# Mutating a minibinder against an archaeal 5'-deoxynucleotidase

The target is the 5'-deoxynucleotidase of a Desulfurococcaceae archaeon.

Target sequence: MLEVKYELAMRVKNIARAGWMMRGVPPSESETVAAHSYEVAVLALILGGKLRVSGFPVDVEKVLKLALLHDIAESITGDIVKAIKERIPDTVTIELEALRELGMEEYAGLLEELGSGRSVEAYLVEVCDNLATLLQAIRYVNRGYTQVLELAESVRRRLEMLLRSGPLPEEALAILRRTVSDLLVSGEV

Starting binder: SDDEEERHERFVRKADRIQELRRELDELAYEYFQAGNDSEELEEQIDEVIDEIVEVLEEIKDGR

Co-folded model of the target and the binder:
């Protein structure tokens, strides 16, 4: 039952996203997994909305589920940093076991779809995940955590690569690029 | 069932342990940055925490 396992899942509100502390962000200021997931969901609504207004189908409920839940297994595993992932190549099995124990097994198929990256909704969440990370990195740089700049530049390059191709017509990709560009100009104040 | 309850309780203890280790890792990562990313002692401590996290994650993967 979700209520019994609800408090376990909500640990994401107190789990820091990895990578920030190695670049000088104090633990007390580090973005939580939950805060990140919230921003990914908001971005997915904005970008998905732009696509829908222009006539490109996007399943909004699906994209919100993906965005909100994409990191929920981290309530169990923590953020799996590169050093850990290199030692455990099959993190998908671990994530599925975590979902089962959280009582969230009904979402396993959606989260497997995210890993495959083939649907518009999964692609959109991946774009928003990278965009959220970039926006947060920019906020850290603006606070004086200048060592975060290298991460910001790396994520920007990855985001640009994602926006050059995806399971969408070029017209739709152009809409996404324009929207991302507008958000980045706003966030660089 | 009693077996399912016992399995779940073991799983929660693993999640608790990982949460503790992740907090420790985060603090060590920040200390490592403060040392200029150049401390053999902190590198060893980070590696030990990572080893422990990996061990617990492997137990989860294997259903142990």
């Amino acid at each position: 039952m979700l209520e019994v396992k609800y408090e376990l899942a909500m640990r994401v509100k107190n789990i820091a996203r990895a990578g920030w502390m190695m670049r000088g962000v104090p633990p007390s200021e580090s973005e939580t997994v939950a805060a990140h997931s919230y921003e990914v969901a908001v971005l997915a609504l904005i970008l998905g909305g732009k696509l829908r207004v222009s006539g490109f189908p996007v399943d909004v409920e699906k994209v919100l589920k993906l965005a909100l839940l994409h990191d929920i297994a981290e309530s169990i595993t923590g953020d799996i940093v590169k050093a850990i992932k290199e030692r455990i190549p099959d993190t998908v099995t671990i994530e599925l076991e975590a979902l089962r124990e959280l009582g969230m097994e009904e979402y396993a198929g959606l989260l497997e779809e995210l890993g495959s990256g083939r649907s518009v909704e999964a692609y959109l969440v991946e774009v928003c995940d990278n965009l959220a990370t970039l926006l947060q990195a920019i906020r850290y740089v603006n606070r004086g955590y200048t060592q975060v700049l290298e991460l910001a530049e790396s994520v920007r390059r990855r985001l640009e690569m994602l926006l050059r191709s995806g399971p969408l017509p070029e017209e739709a990709l152009a809409i996404l690029r324009r929207t991302v560009s507008d958000l980045l100009v706003s966030g660089e104040v | 069932s009693d077996d399912e309850e016992e399995r779940h309780e073991r799983f929660v203890r693993k999640a608790d342990r990982i949460q503790e280790l992740r907090r420790e890792l985060d603090e060590l990562a920040y200390e490592y940055f403060q040392a200029g990313n150049d401390s053999e002692e902190l590198e060893e401590q980070i590696d030990e925490v990572i080893d422990e996290i990996v061990e617990v994650l492997e137990e989860i993967k294997d259903g142990r």

Every structure and outcome described here is a computational prediction, not a measurement.

## The second helix and the far end of the first

The mutant Y30F, V54I, K61Y comes out level with the starting design, the initial baseline. Phe30 covers the same target residues as tyrosine, Met21 and Gly24 through Pro27, so the hydroxyl appears dispensable. On the second helix, Ile54 adds the target's Ile84 and Tyr61 its Asp90, without net benefit.

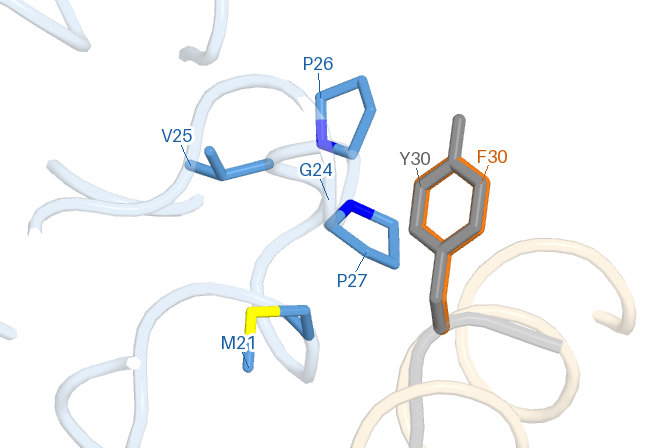
Y30F beside Met21 and Gly24 through Pro27, with the old side chain gray, the new one orange and target residues blue. Each close-up shows one of several predicted models, with close polar atoms joined by dashes; the discussion ignores those that don't recur across predictions.

E58R also ties with the baseline. Glu58 only grazes the target's Arg87 and Ile88, whereas arginine hydrogen-bonds to the Arg87 backbone and rests against Ile88. These peripheral contacts seem to count for little.

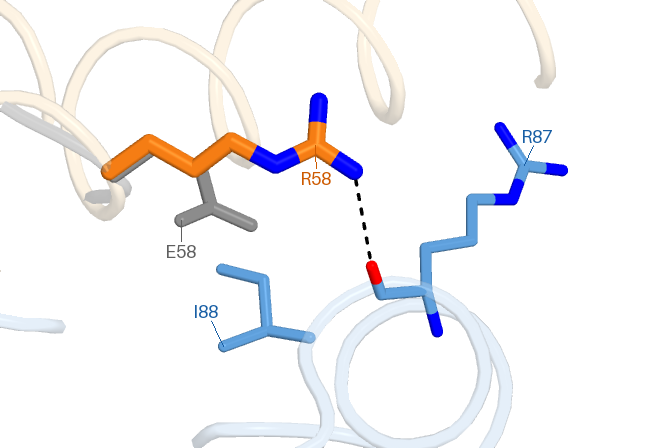
E58R with the target's Arg87 and Ile88.

Combining S39D and E59Q leaves the prediction unchanged. Neither position, one in the binder's loop and one in its second helix, has a lasting target contact before or after.

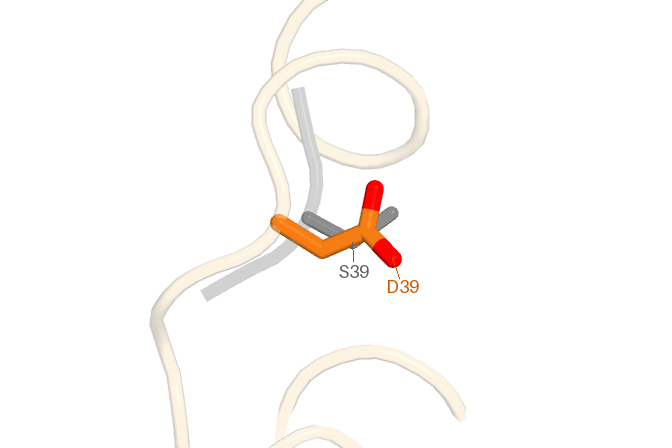
S39D, with no target residue near enough to draw.

I60A comes out behind in the prediction. Ile60 lightly brushes the target's Ile76, Ile94 and Glu97, and alanine falls short of them. The branched side chain may help enclose this hydrophobic patch or brace the binder's helices.

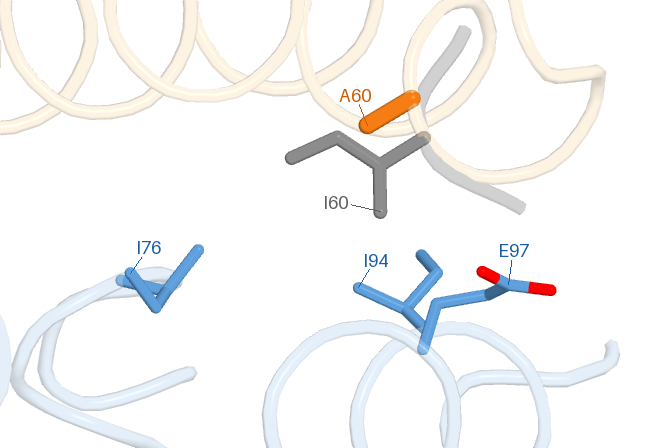
I60A with the target's Ile76, Ile94 and Glu97.

The mutant A15M, D26E, Y30N falls far behind. Met15 adds the target's Thr77 to its Ile76 contact and Glu26 stays on Met21, but Asn30 keeps only Pro27 of tyrosine's partners. The pose shifts, and the binder's Arg7 loses its salt bridge to the target's Glu101. Crowding at 15 or polarity at 30 could be responsible.

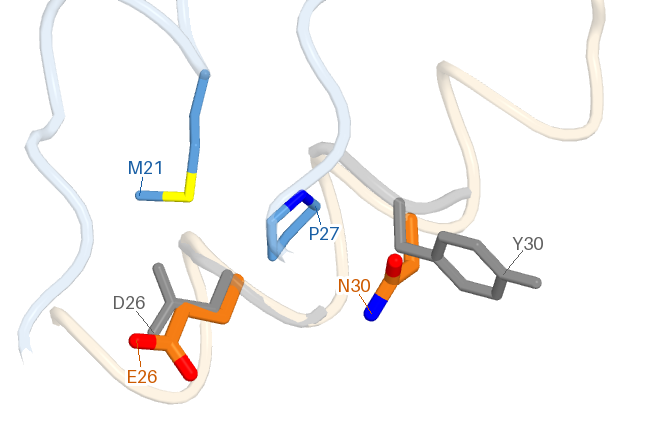
Y30N and D26E near the target's Met21 and Pro27, with the old binder laid onto the new pose.

With F11M and Y30I, the prediction is level. Met11 retains the target's Ile76 and Glu101 but loses Ala98. Ile30, like asparagine, touches only Pro27, so reduced coverage of this target loop cannot by itself explain the previous result.

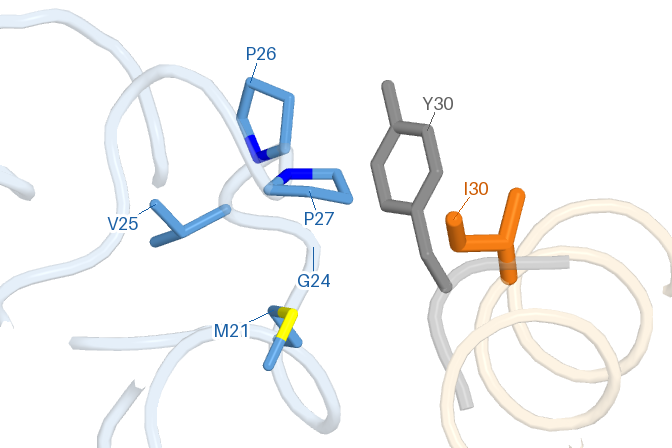
Y30I beside the target's Met21 and Gly24 through Pro27.

N37L with I53T likewise draws even. In the binder's loop, leucine settles on the target's Met22, which asparagine scarcely reaches, while the smaller, more polar Thr53 still meets the target's Ile84.

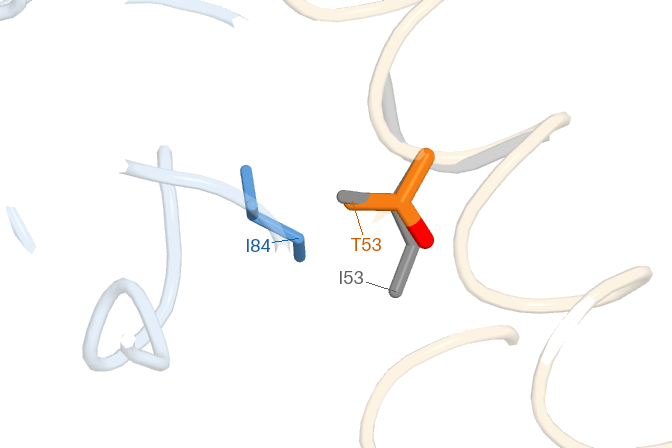
I53T with the target's Ile84.

Y30W together with I50W comes out behind. Trp30 holds the target's Gly24 through Pro27 but leaves Met21. Trp50 replaces glancing contacts at the target's Ala83, Ile84 and Arg87 with packing against Val81 and Ile84, while the binder's Ile53 loses Ile84. Either indole may be too bulky.

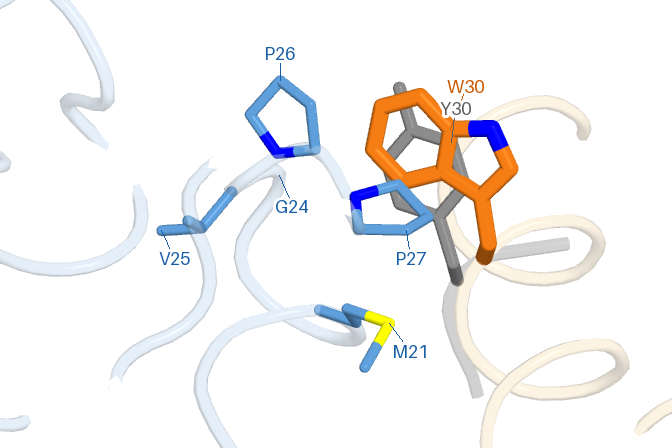
Y30W beside the target's Met21 and Gly24 through Pro27.

The pair D51Q, K61I makes no appreciable difference. Gln51 reduces a salt bridge with the target's Arg87 to a hydrogen bond, but the binder's Asp47 forms a bridge instead, perhaps compensating. Ile61 keeps the target's Ile94 and releases Thr93.

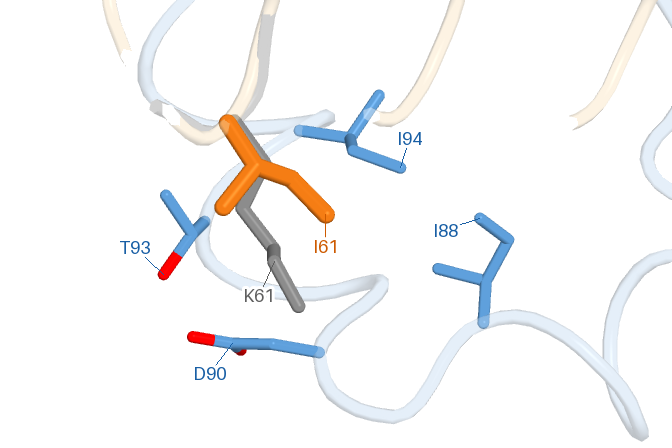
K61I with the target's Ile88, Asp90, Thr93 and Ile94.

## The start of the first helix

F11E with A15Q lands far behind in the prediction. Phe11 lies against the target's Ile76, Ala98 and Glu101; glutamate abandons the nonpolar partners and puts a negative charge beside Glu101. That residue loses its bonds to the binder's Arg7 and His8, though Lys14 forms a new salt bridge. Repulsion is a plausible cause, but Gln15, wedged against the target's Leu8 and Ile76, may contribute.

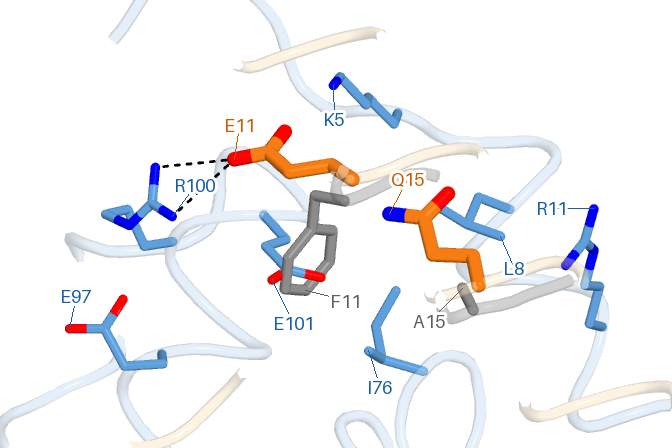
F11E and A15Q among target residues including Leu8, Ile76 and Glu101.

H8F comes out ahead and becomes the baseline. Histidine touches the target's Lys5 and hydrogen-bonds to Glu101. Phenylalanine gives up that bond and spreads across Met1, Val4, Lys5 and Leu8. Covering this largely nonpolar start of the target chain is apparently worth more than the polar interaction.

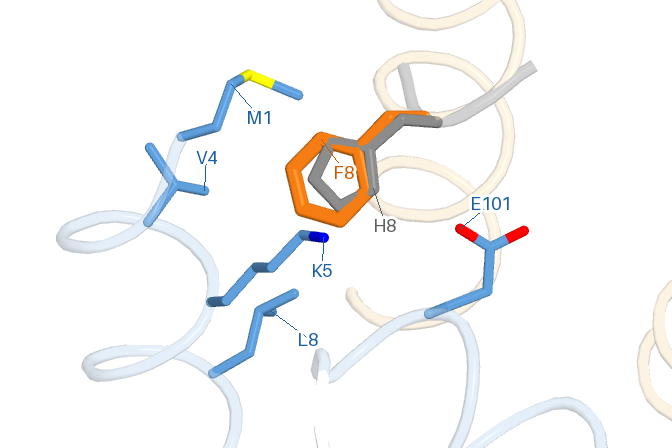
H8F with the target's Met1, Val4, Lys5, Leu8 and Glu101.

## The surfaces around the target's Met21 and Ile94

Adding A29F and E58K puts the design ahead again, and both are carried forward. Ala29 reaches only the target's Met22 in the baseline, while phenylalanine spans Ala18, Met21, Met22 and Val81. Lys58 leaves the target's Ile88 and merely skims Arg87. Filling the hydrophobic space at 29 is the likelier explanation, although neither mutation is tested alone.

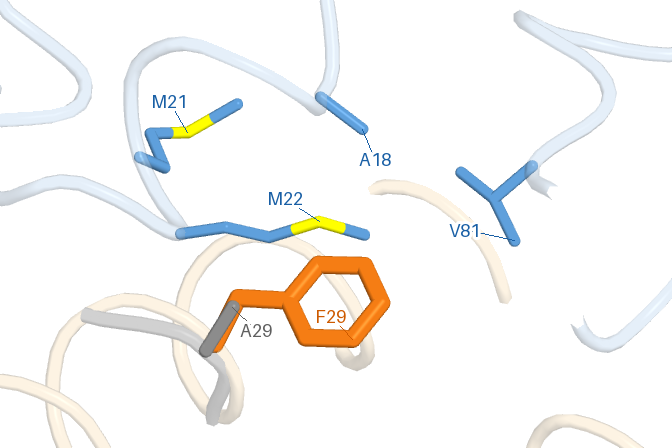
A29F with the target's Ala18, Met21, Met22 and Val81.

The mutant F29R, Y30N, I60F comes out far behind. Arg29 retains only the target's Met22 and Asn30 only Pro27, while Phe60 moves from Glu97 to Ile76 and Ile94. Replacing adjacent rings with polar groups probably undermines the hydrophobic packing, but the individual effects cannot be separated.

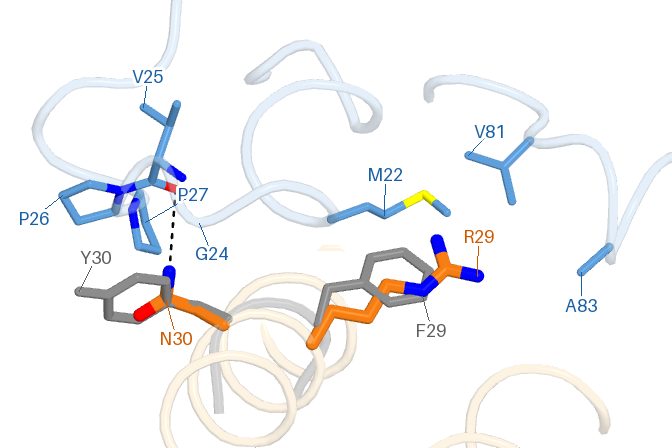
Y30N and F29R near target residues including Met22, Pro27 and Val81.

I60H also trails the baseline. Isoleucine now rests on the target's Glu97, but histidine finds no stable partner, and the binder's Lys61 loses the target's Thr93 and Ile94. As with alanine, the result suggests a need for nonpolar bulk here.

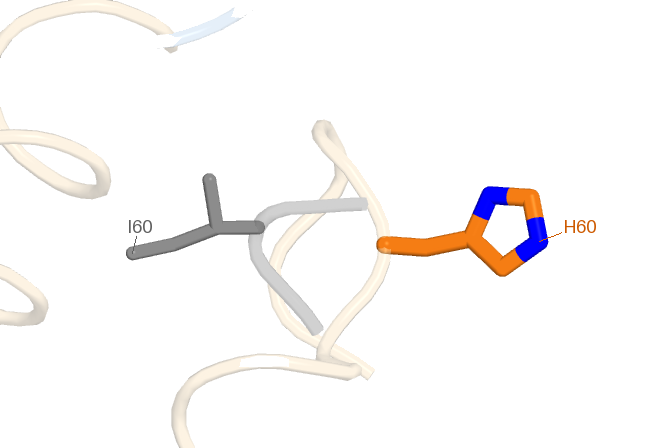
I60H, with the old binder laid onto the new pose and no target residue near enough to draw.

Together, D26Y, L57Y and K61R come out behind. Tyr26 adds the target's Pro27 to Met21. Tyr57 keeps leucine's partners, Thr77, Ile88 and Ile94, adds Ile80 and Ile84, and hydrogen-bonds to the Thr77 backbone. Arg61 drops the target's Asp90, and the binder's Phe8 loses Val4. The mostly richer contacts do not readily explain the outcome.

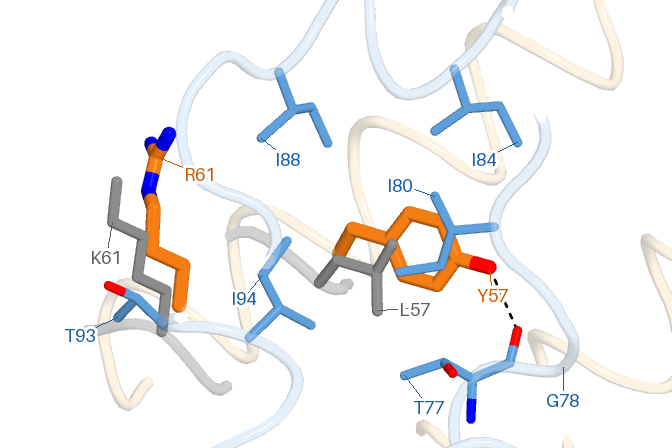
L57Y and K61R among target residues including Thr77, Ile84, Ile88 and Ile94.

D26I is level in the prediction. Isoleucine keeps aspartate's contact with the target's Met21 and adds Ala18, suggesting that this position needs no charge but gains little from a hydrophobic replacement.

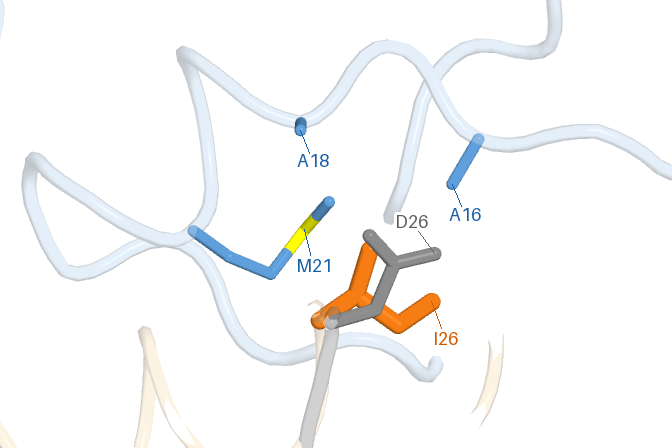
D26I with the target's Ala16, Ala18 and Met21.

The mutant D16N, R22H, F33A comes out ahead and replaces the baseline. Asn16 exchanges a salt bridge with the target's Arg11 for a hydrogen bond. His22 stays against the target's Gly78 and Asp79 but bonds to the backbone of Thr77 instead of Asp79. Ala33 keeps the target's Arg23, sheds Met22 and Gly24, and meets Gln147 through a backbone hydrogen bond. A closer fit may explain the gain, which cannot be assigned to one mutation.

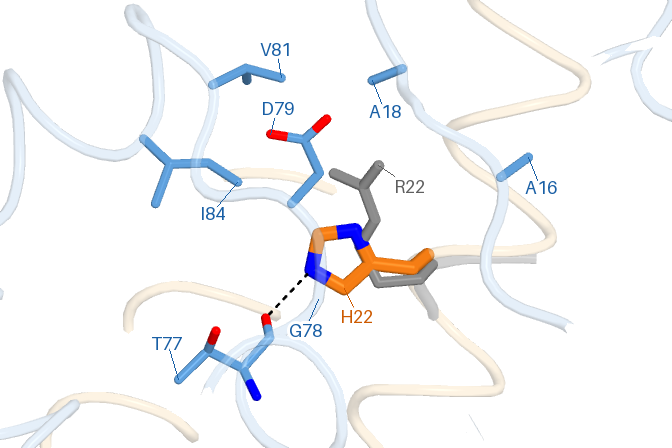
R22H among target residues including Thr77, Gly78 and Asp79.

## The interface as a whole

The best design carries H8F, D16N, R22H, A29F, F33A and E58K. It comes out far ahead of the start, with a confidently predicted interface.

Final binder: SDDEEERFERFVRKANRIQELHRELDELFYEYAQAGNDSEELEEQIDEVIDEIVEVLKEIKDGR

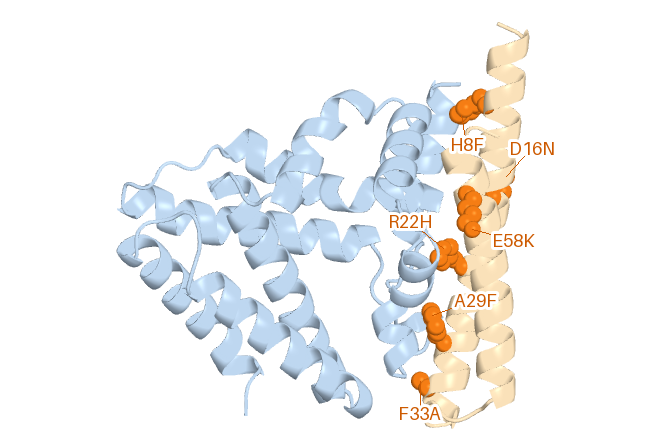
The final complex, with the target pale blue, the binder pale orange and side chains that differ from the start as orange spheres.

The predictions favor hydrophobic coverage along the binder's first helix: phenylalanine at 8 against the start of the target chain, phenylalanine or methionine at 11 against Ile76, and probably phenylalanine at 29 against Met21, Met22 and Val81. Position 30 accepts tyrosine, phenylalanine or isoleucine beside the target's Pro27. On the second helix, Ile50, Ile53, Val54 and Leu57 cover the target's patch around Ile84, Ile88 and Ile94, and position 60 does best with isoleucine among the residues tried.

The favored polar contacts pair the binder's Arg7 with Glu101, and Asp47 and Asp51 with Arg87. Asn16, His22 and Ala33, each hydrogen-bonded to the target, are supported only as a set.

The predictions argue against alanine or histidine at 60. Less certainly, because these mutations come in combinations, they disfavor an acid at 11, larger residues at 15, arginine at 29, asparagine at 30, and bulky rings at 50 or 57.